# Minibinder changes against an unannotated freshwater metagenome protein

The target is an unannotated protein from a freshwater metagenome, possibly just one domain of it.

Target sequence: MVDRMQEEINSFGIPANKVHDVLTLASVIQKEARIKEDFYKVSRTFLNRIADGMHLQSDATVSYGVGGNTVSTSRADRANNNGYNTYLHAGLPVGPISAPGSVAIDAALHPAAGKWLYFCTINLETGETVFSDTYAQHEKAVALWQAWMKDHPGYE

Starting binder: MEVELVRSDGSTIVFSSLEEAALYLLEEVIEKGIGAFIYSDDKEKMRKELKEFYKKVDLSKYKGYNIYFEIFPDWDSEKKKPVYVAQAIVREK

In silico complex, binder last:
Amino acid sequence: MVDRMQEEINSFGIPANKVHDVLTLASVIQKEARIKEDFYKVSRTFLNRIADGMHLQSDATVSYGVGGNTVSTSRADRANNNGYNTYLHAGLPVGPISAPGSVAIDAALHPAAGKWLYFCTINLETGETVFSDTYAQHEKAVALWQAWMKDHPGYE
Amino acid sequence: MEVELVRSDGSTIVFSSLEEAALYLLEEVIEKGIGAFIYSDDKEKMRKELKEFYKKVDLSKYKGYNIYFEIFPDWDSEKKKPVYVAQAIVREK
């Protein structure tokens, strides 16, 4: 398994001094994106946030940091101050949070062009995701997600 | 307004005002390095009270830091309704 991951890294031609950060970013993309094209937009969104000094605020990094295997992240977990928690720390988590696939690695290396700072999956069954440049645009997407959640009370 | 502050140990503190909760949050984050978040179901009132907080509170006493509060949306799965979260963002200058 380690030898296969190293072979994938080598096939992408990633400079040795960039491997950690590329794999770390790819690992978060892998956990946040569902539709192939969205991997490249999530990558750009995270890189734009990092460039602006914004926190990534990824629940997947919180769940990994507390050692949970659960799908849900509790309010106490979000407040747990550890090196993976991207609500509490700017930039990437201290290390990878998953074994990223080739699409996630490709997306970390070749993010889509865009100025997005926000994304919101507005339908959790389909994975439809809205990418937004501004908080005001993001609030409209959030309203759609919250309406979807209200219409699907059994979904967790 | 009543708000709930949630700490990393799972404890919840109910405050009668956002100002008191925000001051407590700054103490936990800056002075103790402890994560904490403020929860409310009323986004617009939370936003309005944070504006008043910035007018009343002298953040310049935290020299060496840029401090602001971010409000972001969440979902309360127990109550099956929207909830809003305030977080203190603290950056070294």
């Amino acid at each position: 398994m380690v030898d296969r991951m190293q072979e994938e890294i080598n096939s992408f031609g990633i400079p040795a001094n960039k491997v950690h950060d590329v794999l770390t970013l790819a690992s978060v993309i892998q956990k946040e994106a569902r539709i192939k094209e969205d991997f490249y937009k999530v990558s750009r969104t995270f890189l734009n946030r990092i460039a602006d000094g914004m926190h990534l605020q990824s629940d997947a990094t919180v769940s990994y940091g507390v050692g949970g295997n659960t799908v849900s992240t509790s309010r106490a977990d979000r407040a747990n101050n550890n090196g993976y928690n991207t609500y509490l720390h700017a930039g990437l988590p201290v290390g990878p949070i998953s074994a990223p696939g080739s699409v996630a690695i490709d997306a970390a290396l070749h993010p889509a062009a865009g100025k997005w700072l926000y994304f919101c999956t507005i339908n959790l069954e389909t994975g439809e995701t809205v990418f937004s440049d501004t908080y005001a645009q993001h609030e409209k997407a959030v309203a759609l997600w919250q309406a979807w959640m209200k219409d699907h009370p059994g979904y967790e | 307004m009543e708000v709930e502050l949630v700490r990393s140990d799972g404890s919840t503190i109910v405050f009668s005002s956002l100002e008191e909760a925000a001051l407590y949050l700054l103490e936990e984050v800056i002075e103790k390095g402890i994560g904490a978040f403020i929860y409310s179901d009323d986004k617009e009132k939370m936003r309005k009270e944070l504006k008043e907080f910035y007018k009343k509170v002298d953040l310049s006493k935290y020299k060496g830091y840029n401090i602001y509060f971010e409000i972001f949306p969440d979902w309360d799965s127990e109550k099956k309704k929207p909830v809003y979260v305030a977080q203190a963002i603290v950056r070294e200058k």

Every structure and binding outcome here is computed, and none has been measured.

## Round 1: Arg7Glu/Tyr39Ala/Gln87Glu

In the starting binder, our first baseline, Arg7 grazes target Ala76 and Ala79, while Tyr39 lies against target Arg75 and hydrogen bonds to Arg78. Binder Gln87 hydrogen bonds to target Gln57 and the backbone of target Tyr87.

Predicted binding shows a large loss against the baseline, with no reliable placement on the target. Removing the tyrosine ring or the glutamine's hydrogen bond donor could each be costly, but this round cannot separate the changes.

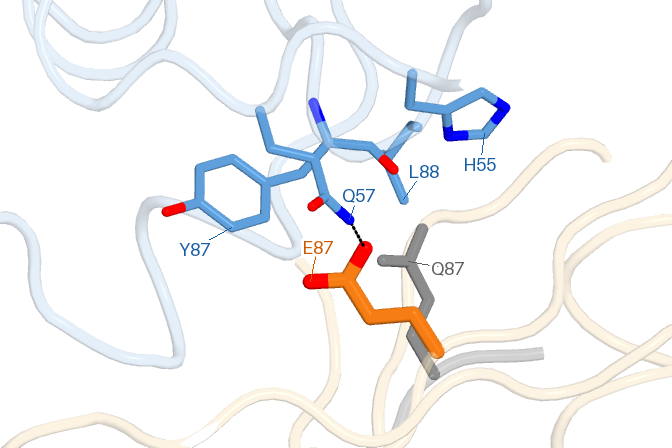
Gln87Glu near target His55, Gln57, Tyr87 and Leu88, with the old side chain gray, the new one orange and target residues blue. Dashes in these pictures mark polar contacts in a single prediction; the text follows the consensus of the predictions, so the two can differ.

## Round 2: Ser8Ala

Binder Ser8 sits in a loop resting on target Ala79. Here's my read on the prediction: probably no real difference, so the baseline stays.

Alanine keeps that contact, suggesting the hydroxyl is dispensable. Elsewhere, binder Lys80 loses a hydrogen bond to the backbone of target Pro153.

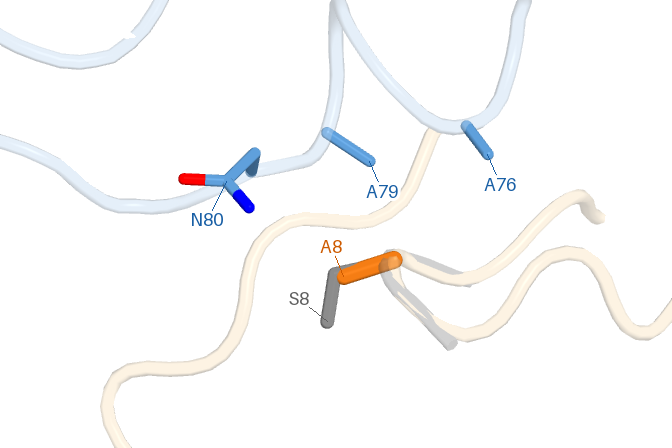
Ser8Ala beside target Ala76, Ala79 and Asn80.

## Round 3: Gly10Met/Phe37Tyr/Trp75Asn

Binder Gly10 only brushes target Ala76. Phe37, on strand 3, packs against target Arg78, Ala79, Tyr87 and Leu88, and Trp75, on strand 4, covers target Trp145, Gln146, Met149 and Lys150.

The computed binding call is much weakened relative to the baseline, and no dependable complex emerges. Asparagine cannot replace tryptophan's broad nonpolar face, which makes it my main suspect, though the added hydroxyl or the methionine could also interfere.

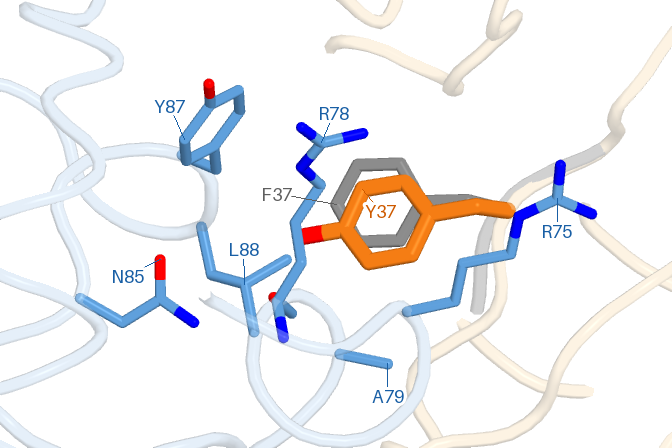
Phe37Tyr laid onto the earlier design's pose, near target Arg75, Arg78, Ala79, Tyr87 and Leu88.

## Round 4: Asp76Glu/Val83Asp/Arg91Val

Binder Asp76 forms a salt bridge with target Arg75, which binder Val83 lightly touches. Arg91, on strand 5, hydrogen bonds to the backbone of target Gly53.

For this variant, modelled binding falls far below the baseline, and its position on the target is uncertain. Extra acid near an arginine sounds attractive, but aspartate is a poor strand former and glutamate changes the salt bridge's reach. Which change matters is unresolved.

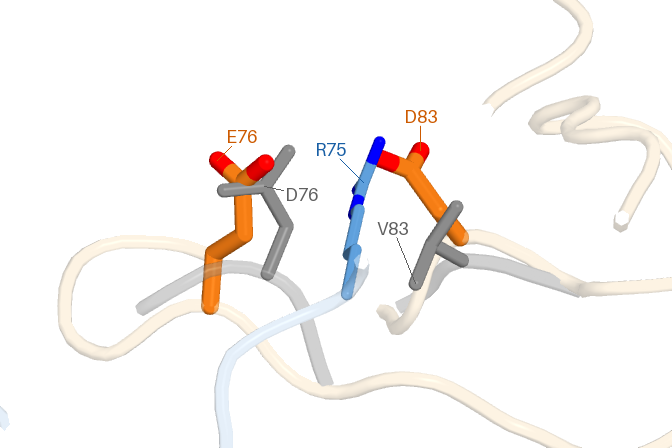
Asp76Glu and Val83Asp laid onto the earlier design's pose, beside target Arg75.

## Round 5: Pro73Gly

Binder Pro73, in strand 4, presses against target Val142. My read here is a probable gain in predicted affinity, and Pro73Gly enters the baseline.

Glycine only skims target Val142, Trp145 and Gln146, but the backbone of neighbouring binder Asp74 now hydrogen bonds to Gln146. Binder Tyr39 loses its bond to target Arg78. Removing the rigid proline ring plausibly lets the strand settle against the target helix, outweighing the lost contacts.

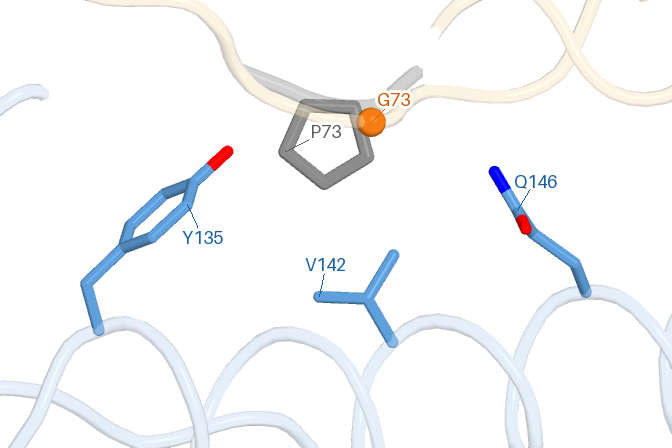
Pro73Gly near target Tyr135, Val142 and Gln146.

## Round 6: Ser8Ala/Gly35Pro/Ala86Leu

Binder Ser8 rests on target Ala79, and Gly35, also in a loop, grazes target Ala79, Asn81 and Leu88. Ala86, on strand 5, has no persistent target contact.

The predicted call is improved binding, so all three changes join the baseline. Pro35 packs against the residues glycine only grazed, Ala8 stays on Ala79, and Leu86 makes no steady contact. Binder Tyr39 regains its bond to target Arg78, while binder Gly33 loses its backbone bond to target Asn81. Proline may fill space and stiffen the loop, and leucine may help the fold, but neither is isolated here.

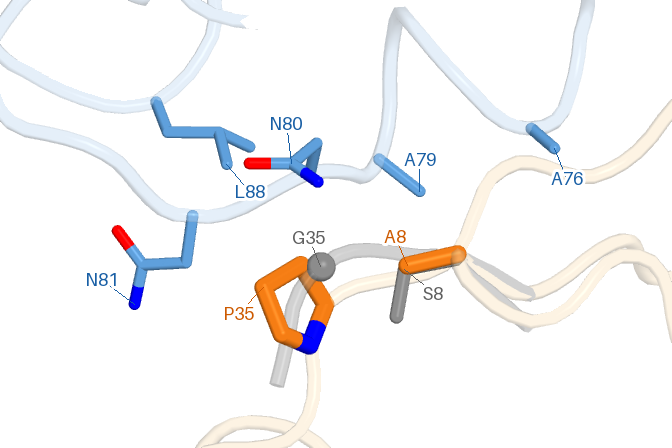
Gly35Pro and Ser8Ala beside target Ala76, Ala79, Asn80, Asn81 and Leu88.

## Round 7: Arg7Tyr/Ser77Phe/Arg91Ser

Binder Arg7 brushes target Ala76 and Ala79, and the loop residue Ser77 has no lasting target contact. Arg91 lies against target Gly53 and bonds to its backbone.

Computed binding comes out level with the baseline, which stands. Tyr7 remains peripheral, Phe77 reaches target Ser72, Met149 and Glu156, and Ser91 lets go of the target. A gain and a loss might cancel, or neither may matter much.

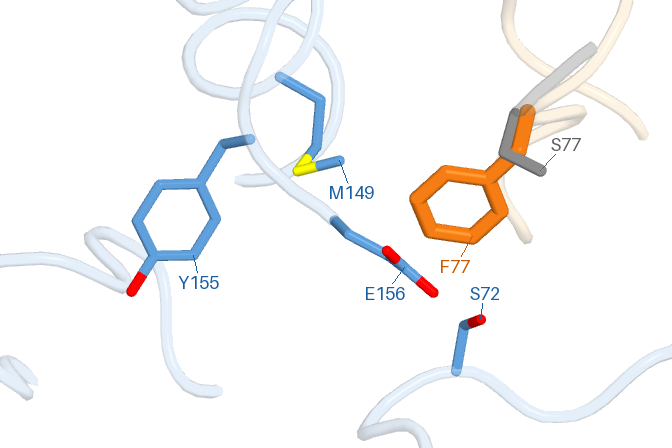
Ser77Phe near target Ser72, Met149, Tyr155 and Glu156.

## Round 8: Tyr54Leu

Binder Tyr54 is in helix 2, with no steady target contact. I read the prediction as probably no real difference, and the tyrosine stays.

Leucine makes no contact either. It suits helices and presumably preserves the fold.

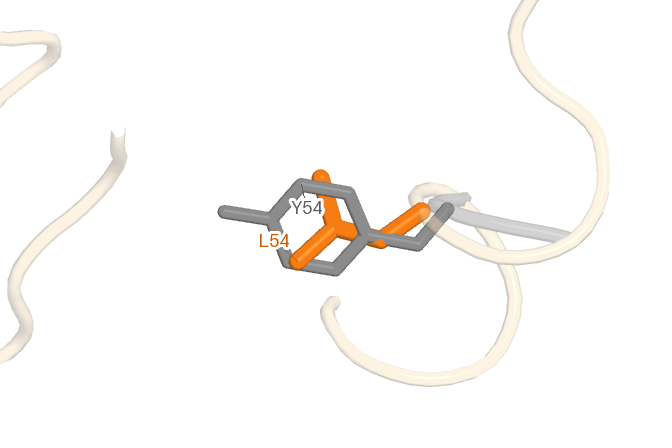
Tyr54Leu, with no target residue close enough to draw.

## Round 9: Ser77Phe

Binder Ser77, which does not engage the target, now changes alone. The modelled binding call is unchanged, as is the baseline.

The ring again packs against target Ser72, Met149 and Glu156, so added contact need not mean better predicted binding. This also suggests that round 7 was not hiding a serious penalty for losing binder Arg91.

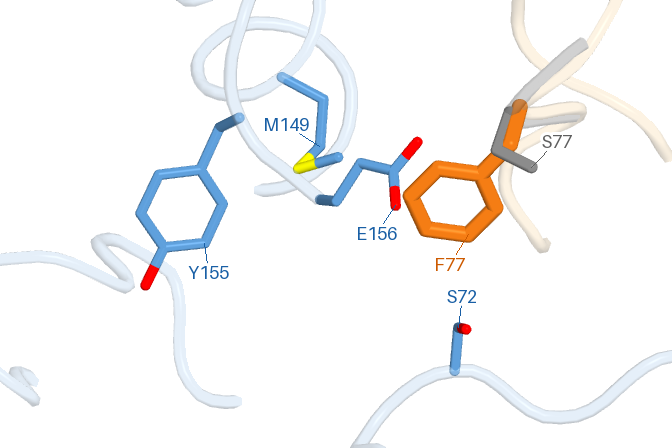
Ser77Phe alongside target Ser72, Met149, Tyr155 and Glu156.

## Round 10: Pro35Glu

Binder Pro35 nestles against target Ala79, Asn81 and Leu88. Predicted binding for the variant is on a par with the baseline, so proline remains.

Glutamate keeps Asn81 and Leu88, probably through its methylene groups, but gives up Ala79. The proline ring therefore seems unnecessary; simply having a side chain here may be enough.

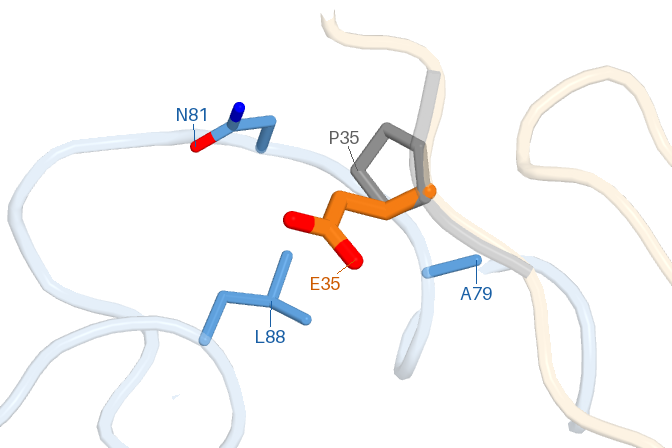
Pro35Glu against target Ala79, Asn81 and Leu88.

## Round 11: Ser17Lys/Lys80Tyr/Val83Thr

Binder Ser17 is a loop residue with no steady target contact. On strand 5, Lys80 now forms a salt bridge with target Glu156, and Val83 skims target Arg75 and Gln146.

Here's my read: probably a large loss in predicted affinity. Tyr80 trades the salt bridge for packing on target Pro153 and hydrogen bonds to the backbone of Met149, His152 and Gly154. Lys17 and Thr83 engage no more than their predecessors. Binder Tyr84 gains packing on target Gln146, while binder Pro35 leaves target Ala79. The lost charge pair may contribute, but the contacts don't explain so large a drop.

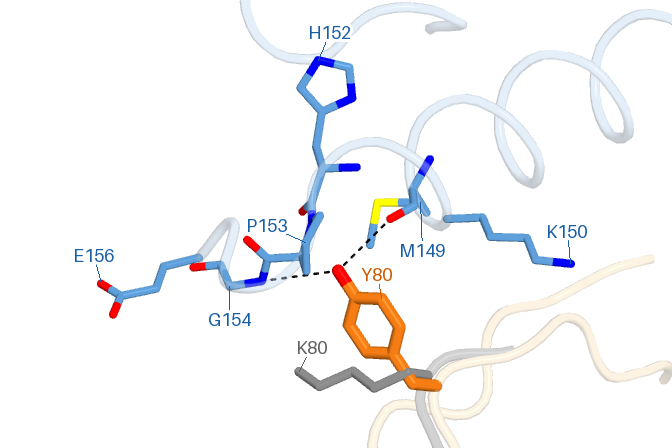
Lys80Tyr near target Met149, Lys150, His152, Pro153, Gly154 and Glu156.

## Round 12: Ala8Leu/Ala36Gly/Glu70Arg

Binder Ala8 packs against target Ala79, which binder Ala36 just touches. Glu70, on strand 4, hydrogen bonds to target Gln57.

The computed call is greatly weakened binding relative to the baseline. Leu8 shifts onto target Asn80, Gly36 still grazes Ala79, and binder Pro35 loses its Ala79 contact. Arg70 bonds to and packs against Gln57, but brings its positive charge close to target Arg49. Repulsion there, crowding by leucine and a looser loop are all possible causes.

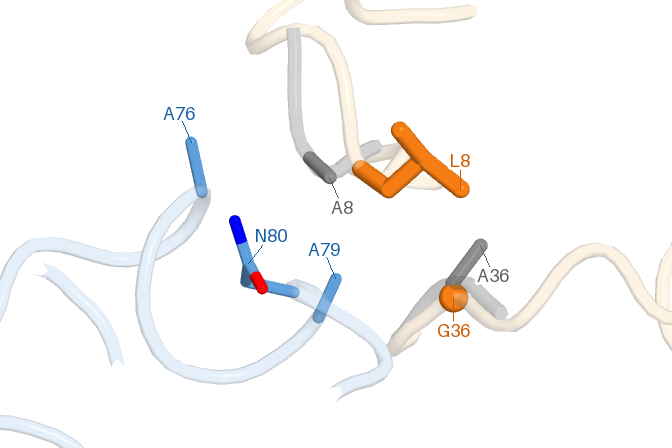
Ala8Leu and Ala36Gly beside target Ala76, Ala79 and Asn80.

## Round 13: Gly73Pro

Binder Gly73 lightly touches target Val142, Trp145 and Gln146, and this change restores the starting proline. Modelled binding shows a loss against the baseline, so glycine stays.

Proline recovers its packing on Val142, and the backbone bond from binder Asp74 to Gln146 disappears. This mirrors round 5 and supports the idea that the bond is worth more than the packing.

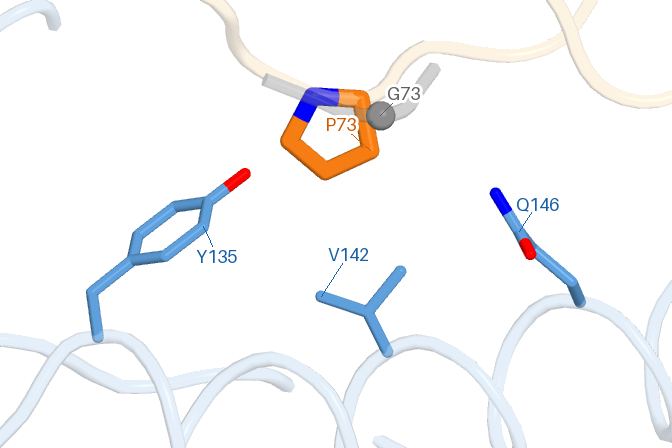
Gly73Pro near target Tyr135, Val142 and Gln146.

## Round 14: Asp74Asn/Trp75Ile/Arg91Leu

Binder Asp74 pairs with target Arg78 and bonds through its backbone to target Gln146. Trp75 covers target Trp145, Gln146, Met149 and Lys150, and Arg91 holds target Gly53.

My read of the prediction is a probable steep loss in affinity, with no trustworthy bound arrangement. Since serine was tolerated at binder position 91, I suspect the neutralized aspartate or the missing tryptophan. Isoleucine is hydrophobic, but probably too small to span that patch.

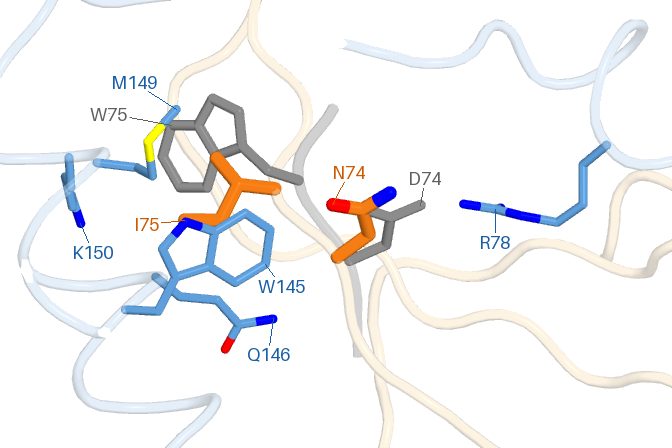
Trp75Ile and Asp74Asn laid onto the earlier design's pose, near target Arg78, Trp145, Gln146, Met149 and Lys150.

## Round 15: Ala36Leu/Tyr39Arg/Phe72Glu

Binder Ala36 grazes target Ala79. Tyr39 packs against target Arg75 and bonds to Arg78, while Phe72 lies on target Arg78 and Tyr87.

The predicted call is far weaker binding than the baseline, and the binder shifts position. Leu36 and Arg39 make no steady contact, and Glu72 hydrogen bonds to target His138. Binder Glu4, Pro35 and Phe37 lose target Arg75, Asn81 and Leu88 respectively, while binder Arg91 picks up target Met54. Replacing aromatic rings with charges, including a positive one facing arginines, likely disrupts this patch, though no change is isolated.

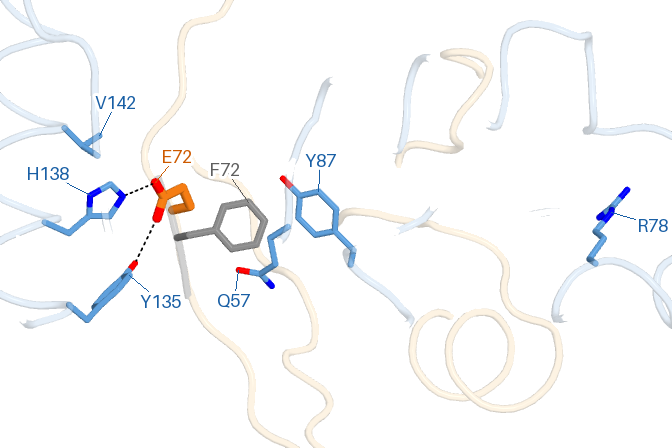
Phe72Glu with target Gln57, Arg78, Tyr87, Tyr135, His138 and Val142.

## Round 16: Arg7Glu

Binder Arg7, on strand 1, only skirts target Ala76 and Ala79. Computed binding matches the baseline, which is kept.

Glutamate is equally peripheral, so charge seems unimportant here. Although the baseline has moved since round 1, this points to Tyr39Ala, Gln87Glu or both as the trouble there.

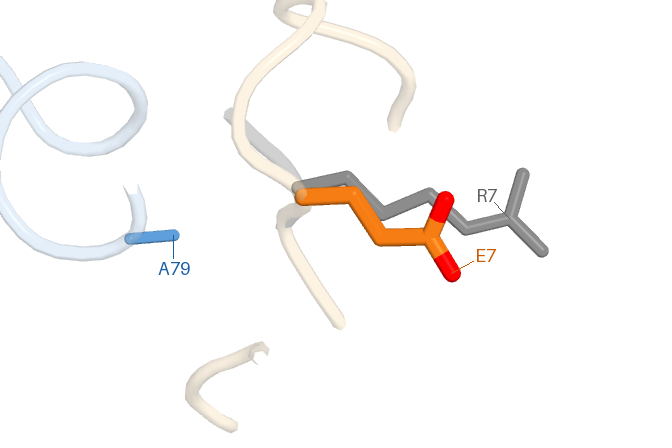
Arg7Glu beside target Ala79.

## Round 17: Arg47Val

Binder Arg47 reaches from helix 2 to form a salt bridge with target Glu139. My read is probably no real difference in predicted affinity, so arginine stays.

Valine has no steady target contact. Binder Lys43 also pairs with Glu139, which may make the arginine redundant.

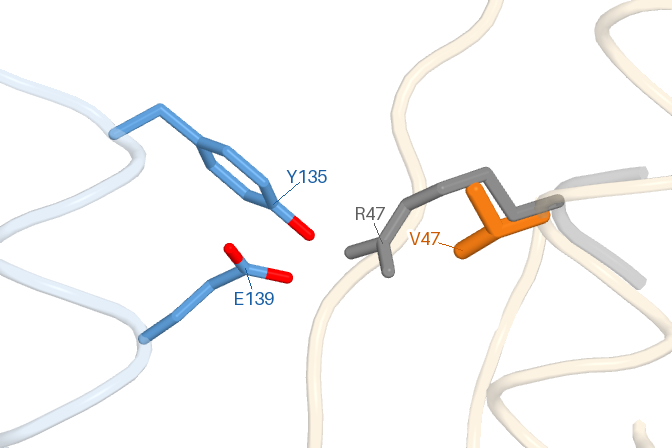
Arg47Val near target Tyr135 and Glu139.

## Round 18: Gln87Lys

Binder Gln87, on strand 5, hydrogen bonds to target Gln57 and the backbone of target Tyr87. The modelled call is sharply weakened binding relative to the baseline.

Lysine merely packs against Tyr87, losing those bonds. Binder Ala8 and Pro35 leave target Ala79, and Tyr39 loses its bond to target Arg78, although binder Arg91 gains contact with target Asp52. Glutamine's neutral amide can both donate and accept hydrogen bonds, which probably helps align the interface. That would also fit round 1, where glutamate could only accept.

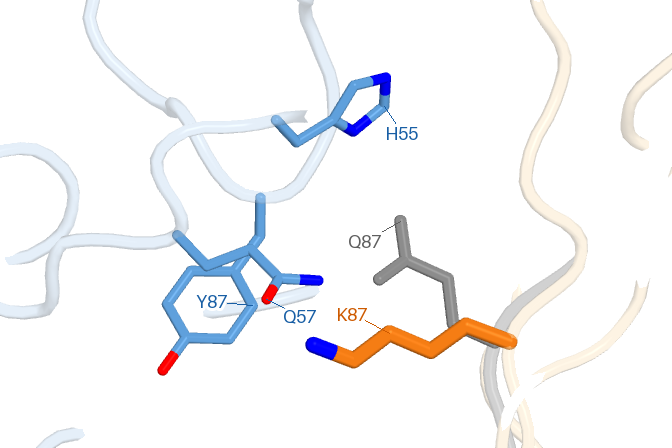
Gln87Lys near target His55, Gln57 and Tyr87.

## The best design and what the target wants

The best design comes from round 6 and carries Ser8Ala/Gly35Pro/Pro73Gly/Ala86Leu. It is predicted to bind far better than the start, with a confidently modelled interface.

Final binder: MEVELVRADGSTIVFSSLEEAALYLLEEVIEKGIPAFIYSDDKEKMRKELKEFYKKVDLSKYKGYNIYFEIFGDWDSEKKKPVYVLQAIVREK

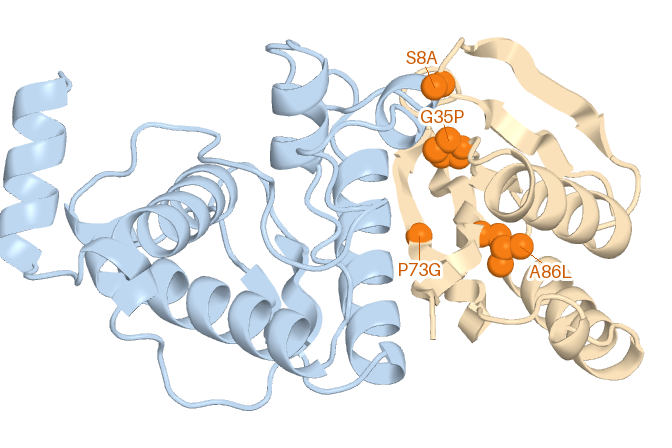
The whole final complex, with the target pale blue, the binder pale orange and side chains that differ from the start as orange spheres.

The clearest preferences in the predictions are for glycine over proline at binder position 73, apparently letting the Asp74 backbone reach target Gln146, and for glutamine over lysine at binder position 87, facing target Gln57 and Tyr87.

The predictions also favor keeping aromatic rings at binder positions 37, 39 and 72 against the surface around target Arg75, Arg78 and Tyr87, and tryptophan at 75 over target Trp145 and Met149. They favor acids at binder positions 4 and 76 for target Arg75 and at 74 for Arg78, with Glu70 facing target Gln57 and Lys80 facing Glu156. These positions were changed only in groups or not at all, so their individual importance is inferred.

Serine or alanine serves at binder position 8, and proline or glutamate at 35. Positions 7, 47, 54, 77 and probably 91 tolerate the changes tried. The predictions argue against shrinking the interface aromatics, placing positive charge near the target's arginines, or trading well-placed hydrogen bonds for extra packing.